# A nanobody against a DUF3006 protein from Natronomonas

We start with a nanobody of 117 residues, lying across the helical and strand surfaces of its target, a DUF3006 family protein from Natronomonas. The structures here are computed, so every effect on binding is a prediction rather than a measurement.

The target: MTLLSGSAVAADAGDTAVVDQVGEEYALIFVEEGGQQEGRLVETTELPEEGRHANAVLREVDGEWTYDEAETERRYEAAQSRFDELSEDL

The starting nanobody: QVQLVESGGGLVQAGDSLRLSCAASGRSMSRYIMGWFRQAPGKERERVASINMTGDKTDYADSVKGRFTISRDNAKRTLYLQMNTLKPEDTAVYYCAAADIFLNPYWGQGTQVTVSS

Predicted complex (target, then binder):
């Protein structure tokens, strides 16, 4: 049962969240579940330092939020591409 | 989640300058890629300029490069379009737009810009 190392096992099925605002003491994040988003206020120090900015994508691993840089960059690129195509949808 | 209201349009002469503003309310503006689109009568809406969440990356349609400047002030919740050396071809309704990382687009109602020769 060595595959439980690295916290990628389905039993941890950790949530994904996107940072909305970061204050001095508290940050507002939006936790994603089944295509829905739920706002949650957390202490800023509970966030990884690299993820203390708007639009940072966080993954929950063993009860802690970790910064997912690759997914953050991927979502930014998708949003930019969608934005560039808005005129085609009209 | 975000509401956008454009202002600053009007009637000007070719060669004039005009600055458009877009006021954002609701959620923080810093989470959105933002930009300006325009639509002239009988034409498809086209992208004029875009600016990323932090303001350090911008892009422009070829037809406006060197004449228009997009900027944002997240603290004042305002997006701007400085339009210099206006031409009759710039006549259109100008729309403020925003898109978040969840790919939801938001649009303002538009402001008319008319450039006479």
């Amino acid at each position: 049962m060595t595959l439980l190392s690295g916290s990628a096992v389905a039993a941890d099925a950790g949530d994904t969240a996107v940072v909305d605002q970061v204050g001095e003491e508290y940050a507002l994040i939006f936790v994603e579940e089944g295509g829905q988003q739920e706002g949650r206020l957390v202490e800023t120090t509970e966030l990884p330092e690299e993820g203390r900015h708007a639009n940072a994508v966080l993954r929950e691993v063993d009860g802690e939020w970790t910064y997912d840089e690759a997914e953050t960059e991927r979502r930014y690129e998708a949003a930019q591409s969608r934005f560039d195509e808005l005129s085609e949808d009209l | 989640q975000v509401q956008l209201v454009e202002s600053g349009g009007g009637l000007v002469q070719a060669g004039d300058s005009l600055r458009l503003s877009c006021a954002a309310s609701g959620r923080s503006m810093s989470r959105y890629i933002m930009g300006w689109f325009r639509q002239a009568p009988g034409k498809e809406r086209e992208r004029v300029a875009s600016i990323n969440m932090t303001g350090d990356k911008t892009d422009y349609a070829d037809s406006v490069k060197g004449r228009f400047t997009i900027s944002r002030d997240n603290a004042k919740r305002t997006l701007y379009l400085q339009m210099n050396t206006l031409k009759p071809e710039d006549t259109a309704v100008y729309y403020c737009a925003a898109a978040d990382i969840f790919l939801n687009p938001y649009w303002g109602q538009g402001t008319q810009v008319t450039v006479s020769s």

Numbering runs sequentially along each chain, with no antibody scheme.

On the helical side, target Phe83 is surrounded by binder Ile33, Phe37, Ser50, Ala97 and Ala99. Further along, the binder's Pro105 and Trp107 cover target Leu86. On the strand side, Arg27 and Arg31 of CDR1 both form salt bridges with target Asp20. CDR3 spans the two surfaces through Ile101, Phe102 and Leu103. This is our initial working design, the best so far, against which we judge a variant.

## CDR3 and CDR1 across the two surfaces

Our first variant makes two edits in CDR3, Ile101 to Val and Phe102 to Leu, and it is a poorer predicted binder. In the working design, the isoleucine rests on target Asn55 and Arg75, and the phenylalanine on target Val18, Glu32 and Gln37. Both replacements are smaller and may fill that space less well, but the variant has no reliable pose to confirm this.

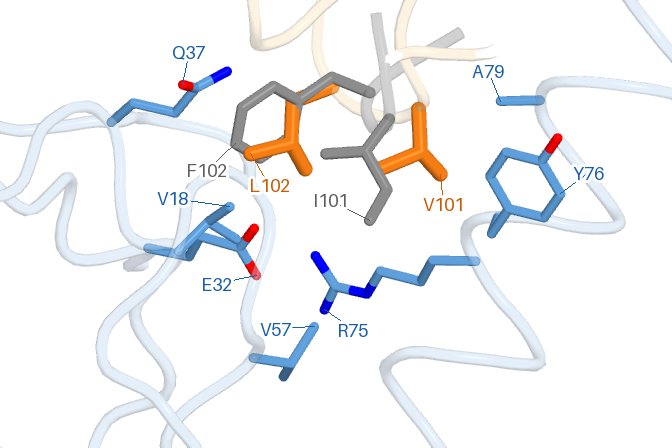
Ile101 to Val and Phe102 to Leu, laid onto the earlier design's pose, with old side chains gray, new ones orange, and target residues including Val18, Glu32, Gln37 and Arg75 blue. Each close-up shows one of several predicted models, with close polar atoms joined by dashes; the text goes by what most predictions agree on, which may be fewer bonds.

Now take Arg27 to Ser in CDR1, together with Ala98 to Ile in CDR3. The pair is expected to reduce affinity. Arg27 pairs with target Asp20 and lies against target Phe30, while Ala98 only grazes target Phe83. Serine lacks arginine's charge and reach, which could explain the loss, though the new pose is uncertain and either edit could be responsible.

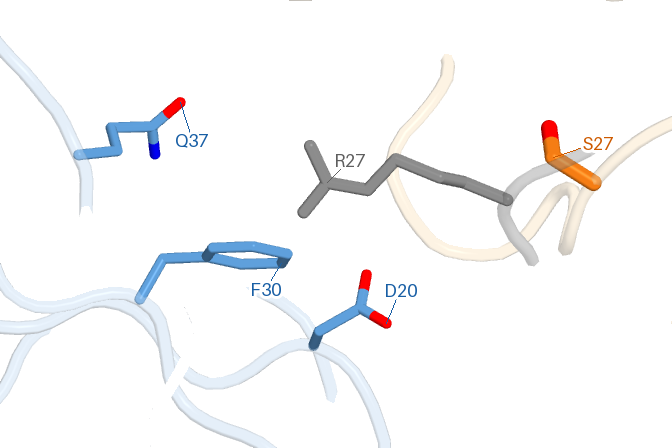
Arg27 to Ser, with target Asp20, Phe30 and Gln37.

Changing Ser28 to Pro in CDR1 and Ala99 to Val in CDR3 gives a far better predicted binder. Proline settles against target Gln21, which serine only brushed. Alanine reached just Phe83 on the target, whereas branched valine also meets Ala79, Arg82 and Leu86. Binder Arg47 gains contact with target Phe83, and binder Pro105 with target Arg82. Fuller packing on the helix is a plausible cause, but the two edits arrive together. We carry both forward.

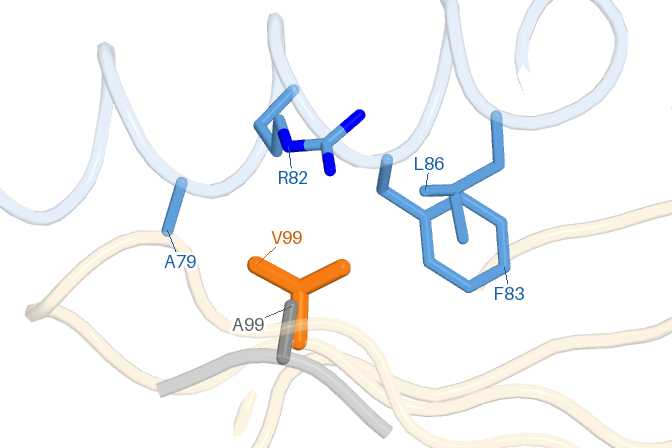
Ala99 to Val, with target Ala79, Arg82, Phe83 and Leu86.

Further along CDR3, Leu103 to Phe is expected to reduce affinity. Leucine sits on target Ala78, Ala79 and Arg82. Phenylalanine keeps both alanine contacts and a backbone hydrogen bond to Arg82, but trades its packing against Arg82 for target Arg75. The rigid ring may be less suited to lying along the Arg82 side chain.

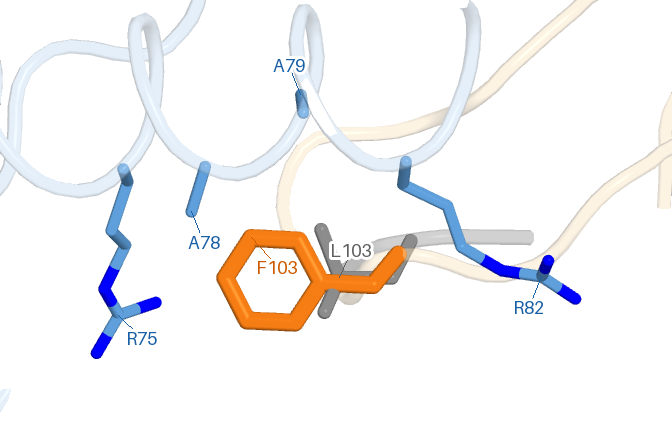
Leu103 to Phe, with target Arg75, Ala78, Ala79 and Arg82.

What about Leu103 to Lys, combined with Gly35 to Ala in CDR1? This variant is a far poorer predicted binder. It alters both the leucine on the target helix and a glycine at the edge of target Phe83. A positive charge near target Arg82 could be unwelcome, or the added methyl group could crowd its neighbours. Without a dependable pose, the contacts cannot tell us which.

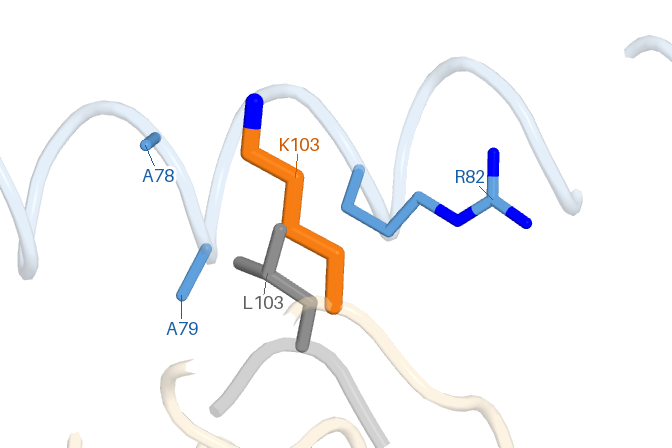
Leu103 to Lys, with target Ala78, Ala79 and Arg82.

## CDR2 and the surface around target Asn55

In CDR2, Met53 to Phe is expected to enhance affinity. Methionine touches target Tyr76, and phenylalanine extends that contact to target Asn55 and Ala79. Its broad, flat ring probably covers the junction of strand and helix more fully. Meanwhile, a backbone hydrogen bond to target Asn55 passes from binder Arg31 to Ser30, and binder Ile101 loses touch with target Val18. Phe53 joins the working design.

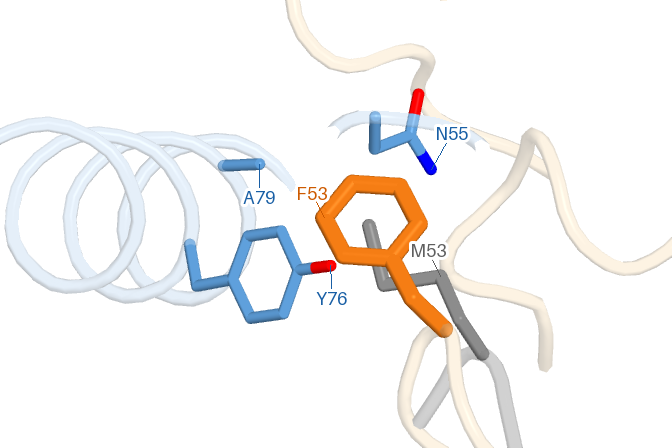
Met53 to Phe, with target Asn55, Tyr76 and Ala79.

Next door, Asn52 to Ser leaves predicted affinity about the same. Asparagine only skims target Gln80, and serine makes no lasting contact, so there seems to be little at stake. We keep Asn52.

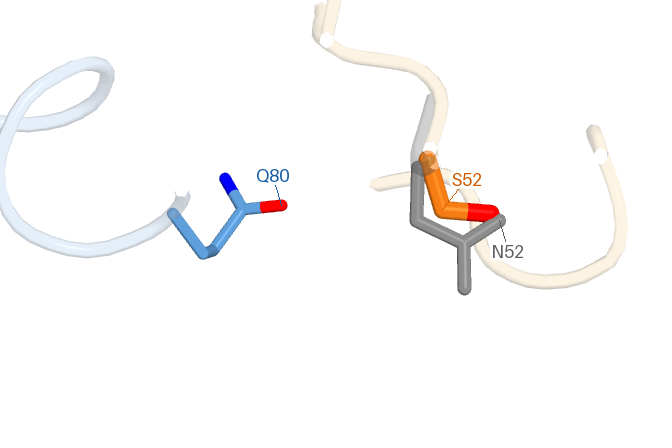
Asn52 to Ser, with target Gln80.

With Arg31 to Leu in CDR1 and Phe53 to Leu in CDR2, we get a much poorer predicted binder. Arg31 supplied a salt bridge to target Asp20 and a hydrogen bond to target Asn55; leucine can make neither and finds no steady partner. Leu53 meets target Ala54 in place of the patch the ring covered. Binder Ser30 and Tyr32 pick up new contacts, but Arg27 also loses its bridge to target Asp20. The disturbance appears to spread through CDR1, and we cannot assign it to one edit.

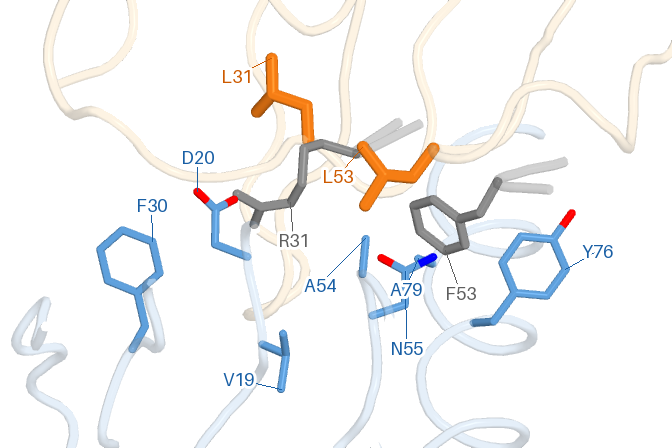
Arg31 to Leu and Phe53 to Leu, with target residues including Asp20, Ala54, Asn55 and Tyr76.

Back in CDR3, Ile101 to Lys is expected to reduce affinity sharply. Isoleucine nestles among target Asn55, Arg75 and Tyr76. Lysine turns instead to target Val18 and forms a salt bridge with target Asp20. Despite some gains elsewhere, binder Arg27 loses its own bridge to that aspartate, Phe53 loses target Ala79, and Phe102 loses target Val18. The lysine may be competing for an acid that already has partners, while abandoning useful packing.

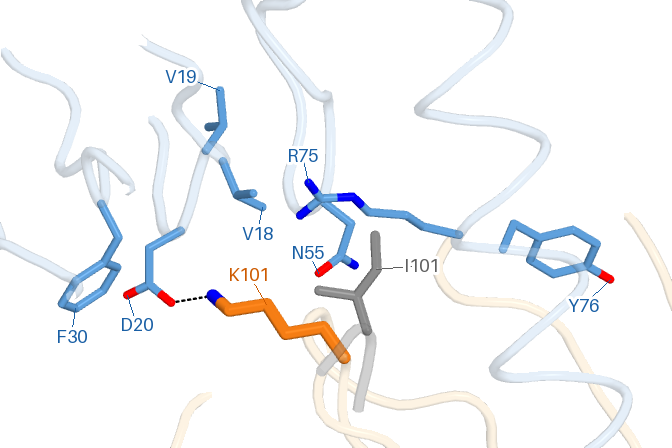
Ile101 to Lys, with target residues including Val18, Asp20, Asn55, Arg75 and Tyr76.

## The helical face and the neighbouring strands

Val99 to Tyr, also in CDR3, makes a far poorer predicted binder. Tyrosine touches the same target residues as valine, Ala79, Arg82, Phe83 and Leu86, so its own contacts do not explain the result. Look at CDR2, though: Ser50 loses a hydrogen bond to target Gln80, and Phe53 comes away from target Asn55 and Ala79. The large ring may be wedging the surfaces apart.

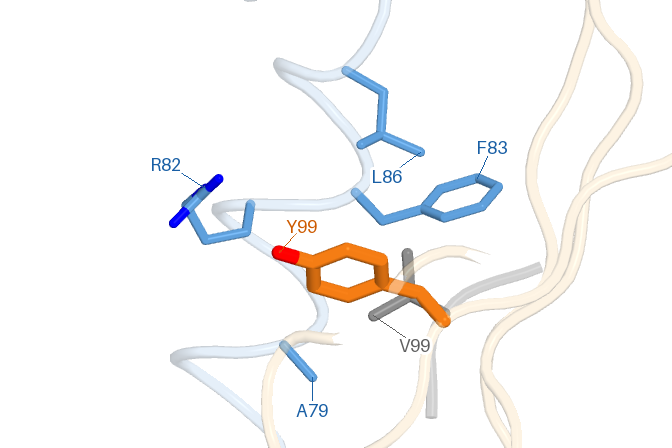
Val99 to Tyr, with target Ala79, Arg82, Phe83 and Leu86.

In CDR1, Pro28 to Ile has little expected effect on affinity. In the current working design, proline is only lightly in touch with target Gln21, and isoleucine holds no steady contact. Proline stays.

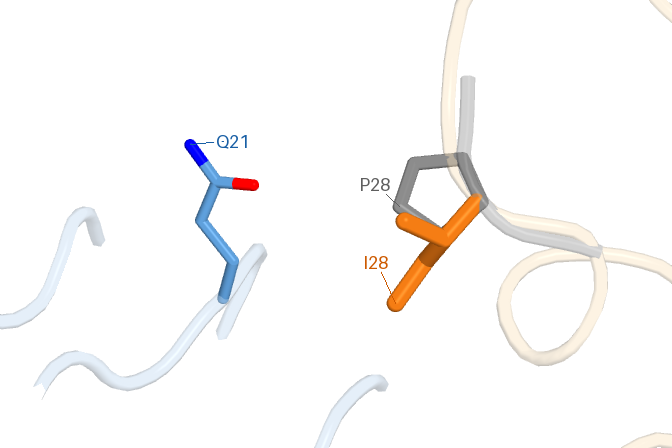
Pro28 to Ile, with target Gln21.

Pro28 to Met gives a comparable predicted binder too. The longer, flexible side chain finds no stable partner in place of target Gln21, although binder Arg31 gains a hydrogen bond to the backbone of target Asp20. We again keep proline. This tolerance suggests that Val99 mattered more in the earlier pair, though no variant tests that directly.

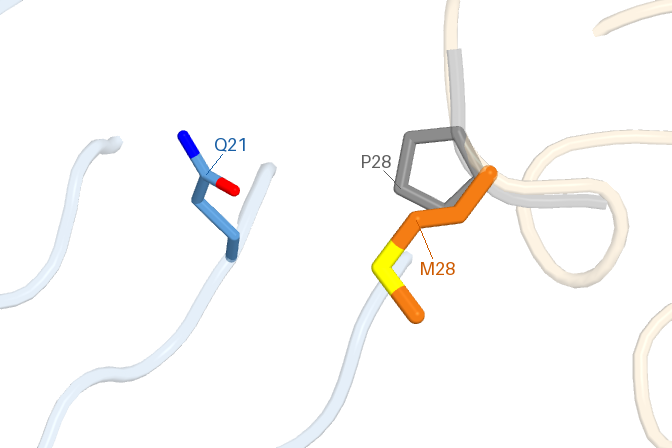
Pro28 to Met, with target Gln21.

Now consider Phe102 to Tyr in CDR3. This variant is a better predicted binder. Phenylalanine was lying against target Val18 and Gln37. Tyrosine lies against target Glu32 and Gln37 and hydrogen-bonds to Glu32, so the likely benefit is a hydroxyl suited to the carboxylate, on a ring that still packs. Binder Arg31 regains its backbone bond to target Asn55 and Ile101 returns to target Val18, while Ser50 gives up its bond to target Gln80. Tyr102 enters the working design.

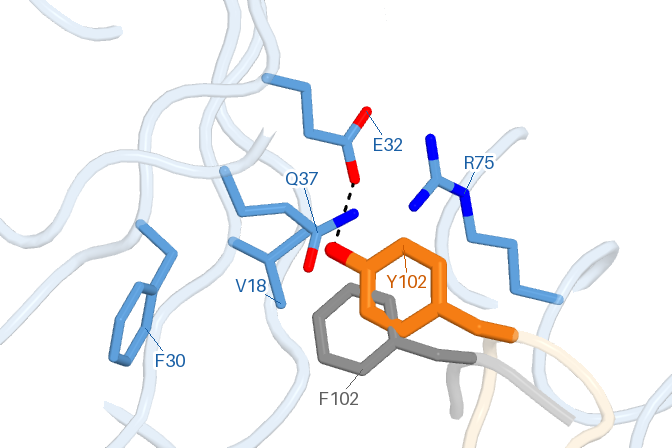
Phe102 to Tyr, with target residues including Val18, Glu32 and Gln37.

## Around target Asp20, Arg82 and Phe83

The CDR1 edit Arg27 to Phe is expected to reduce affinity. Arginine bridges to target Asp20 and leans on target Phe30, and the new ring maintains neither contact. Binder Arg31 also loses its hydrogen bonds to target Asn55, and Tyr102 its packing on target Glu32. Hydrophobic bulk apparently cannot stand in for a long, charged side chain here.

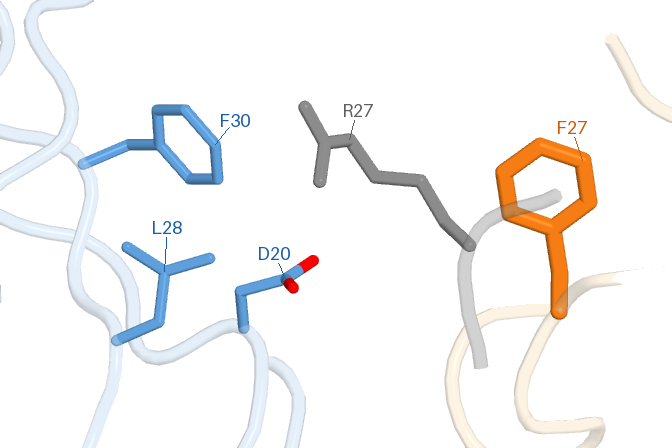
Arg27 to Phe, with target Asp20, Leu28 and Phe30.

Leu103 to Lys, this time alone, leaves predicted binding essentially unchanged. Lysine loses target Ala79 but retains the packing on target Ala78 and Arg82 and the backbone hydrogen bond, presumably using its hydrocarbon stem much as leucine does. That casts suspicion on Gly35 to Ala, or on the combination, in the earlier variant, although the working design has changed since then. We retain Leu103.

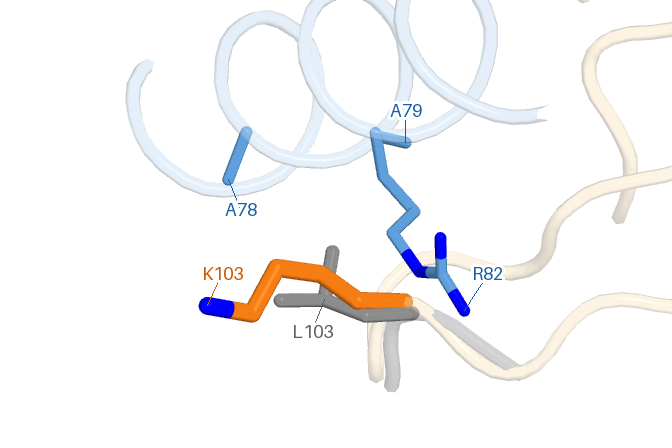
Leu103 to Lys, with target Ala78, Ala79 and Arg82.

Pairing Arg31 to Ser in CDR1 with Val99 to Leu in CDR3 produces a poorer predicted binder. Serine merely brushes target Ala54 and Asn55, and arginine's salt bridge and hydrogen bonds are gone. Leucine keeps most of valine's helical contacts but misses target Leu86. Binder Tyr102 also switches its hydrogen bond from target Glu32 to Gln37. Lost charge pairing, altered shape, or both could account for the decline.

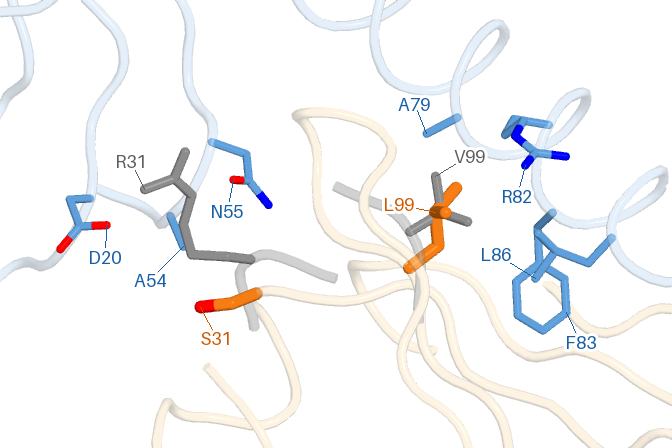
Arg31 to Ser and Val99 to Leu, with target residues including Asp20, Asn55, Phe83 and Leu86.

In CDR2, Ser50 to Thr is neither a better nor a poorer predicted binder. Both small side chains rest against target Phe83, and the extra methyl group seems to fit without adding anything. Ser50 remains.

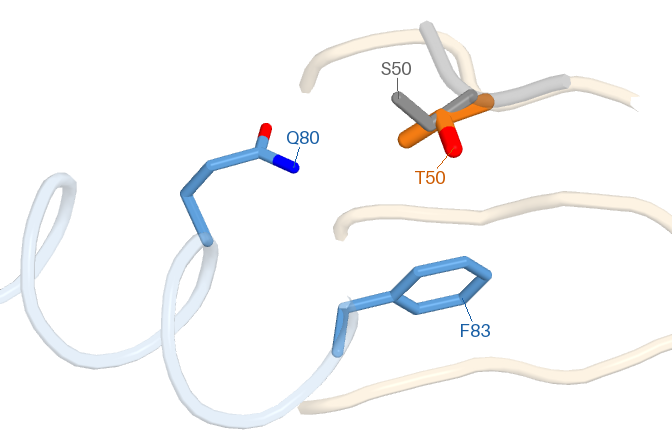
Ser50 to Thr, with target Gln80 and Phe83.

We come to Val99 to Tyr again, now with Tyr102 in place. It is expected to reduce affinity greatly. This time the ring keeps target Phe83 and Leu86 but loses target Ala79 and Arg82. Binder Arg47 gains target Ser87, yet Phe37 parts from target Leu86, Arg45 from target Leu90, and Phe53 from target Asn55. In both settings, tyrosine seems too large to let its neighbours seat properly.

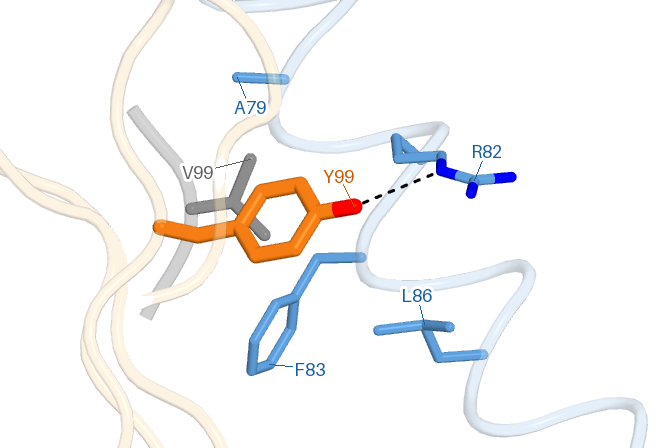
Val99 to Tyr, with target Ala79, Arg82, Phe83 and Leu86.

With Arg27 to His in CDR1, the nanobody is a poorer predicted binder. Histidine is shorter than arginine and mostly uncharged at neutral pH, and it holds neither target Asp20 nor Phe30. Binder Arg31 also loses its packing on target Asp20 and a hydrogen bond to target Asn55. As with phenylalanine, removing one arginine seems to unsettle the other.

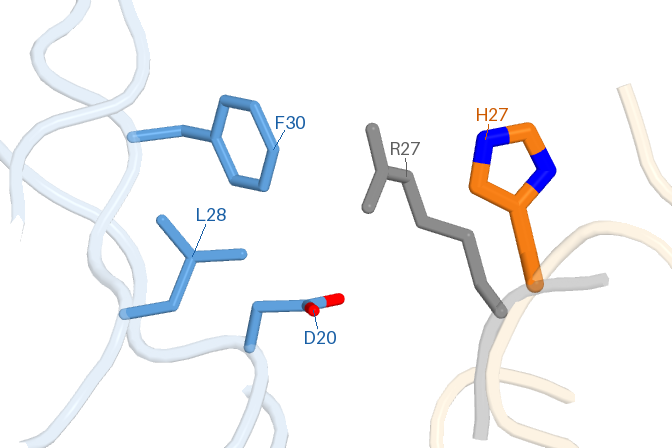
Arg27 to His, with target Asp20, Leu28 and Phe30.

## The whole interface

The best design overall carries Ser28 to Pro, Met53 to Phe, Ala99 to Val and Phe102 to Tyr. It is a far better predicted binder than the starting nanobody, and its interface is modelled with confidence.

Its sequence: QVQLVESGGGLVQAGDSLRLSCAASGRPMSRYIMGWFRQAPGKERERVASINFTGDKTDYADSVKGRFTISRDNAKRTLYLQMNTLKPEDTAVYYCAAVDIYLNPYWGQGTQVTVSS

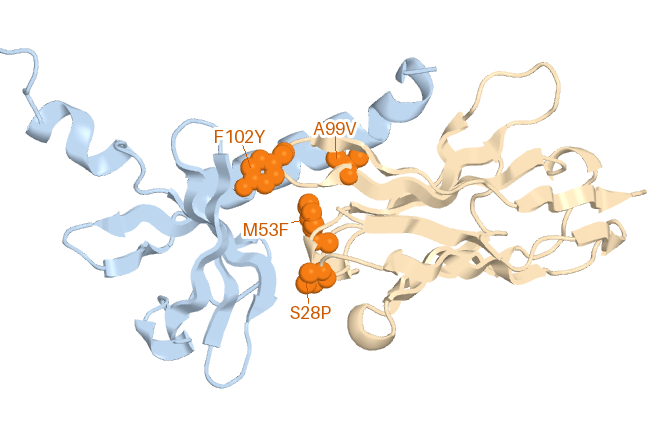
The whole final complex, with the target pale blue, the binder pale orange, and side chains that differ from the start as orange spheres.

So what does this target want? On the helical face, the predictions favor close, largely nonpolar packing around target Ala79, Phe83 and Leu86. A compact valine suits binder position 99, supported by Ile33, Phe37, Pro105 and Trp107, which make contacts there but were never varied. Where helix meets strand, the predictions favor an aromatic ring at binder position 53 and a hydrophobic isoleucine at 101.

On the strands, they favor specific polar partners: arginines at binder positions 27 and 31 for target Asp20, with the cleaner evidence at 27, and tyrosine at 102 for target Glu32. Binder positions 28, 50 and 52 tolerate the alternatives tried, and 103 accepts leucine or lysine, both of which stay against target Arg82.

The edits to avoid, by these predictions, are bulky rings at binder positions 99 and 103, a competing positive charge at 101, and replacements for the CDR1 arginines that hold target Asp20.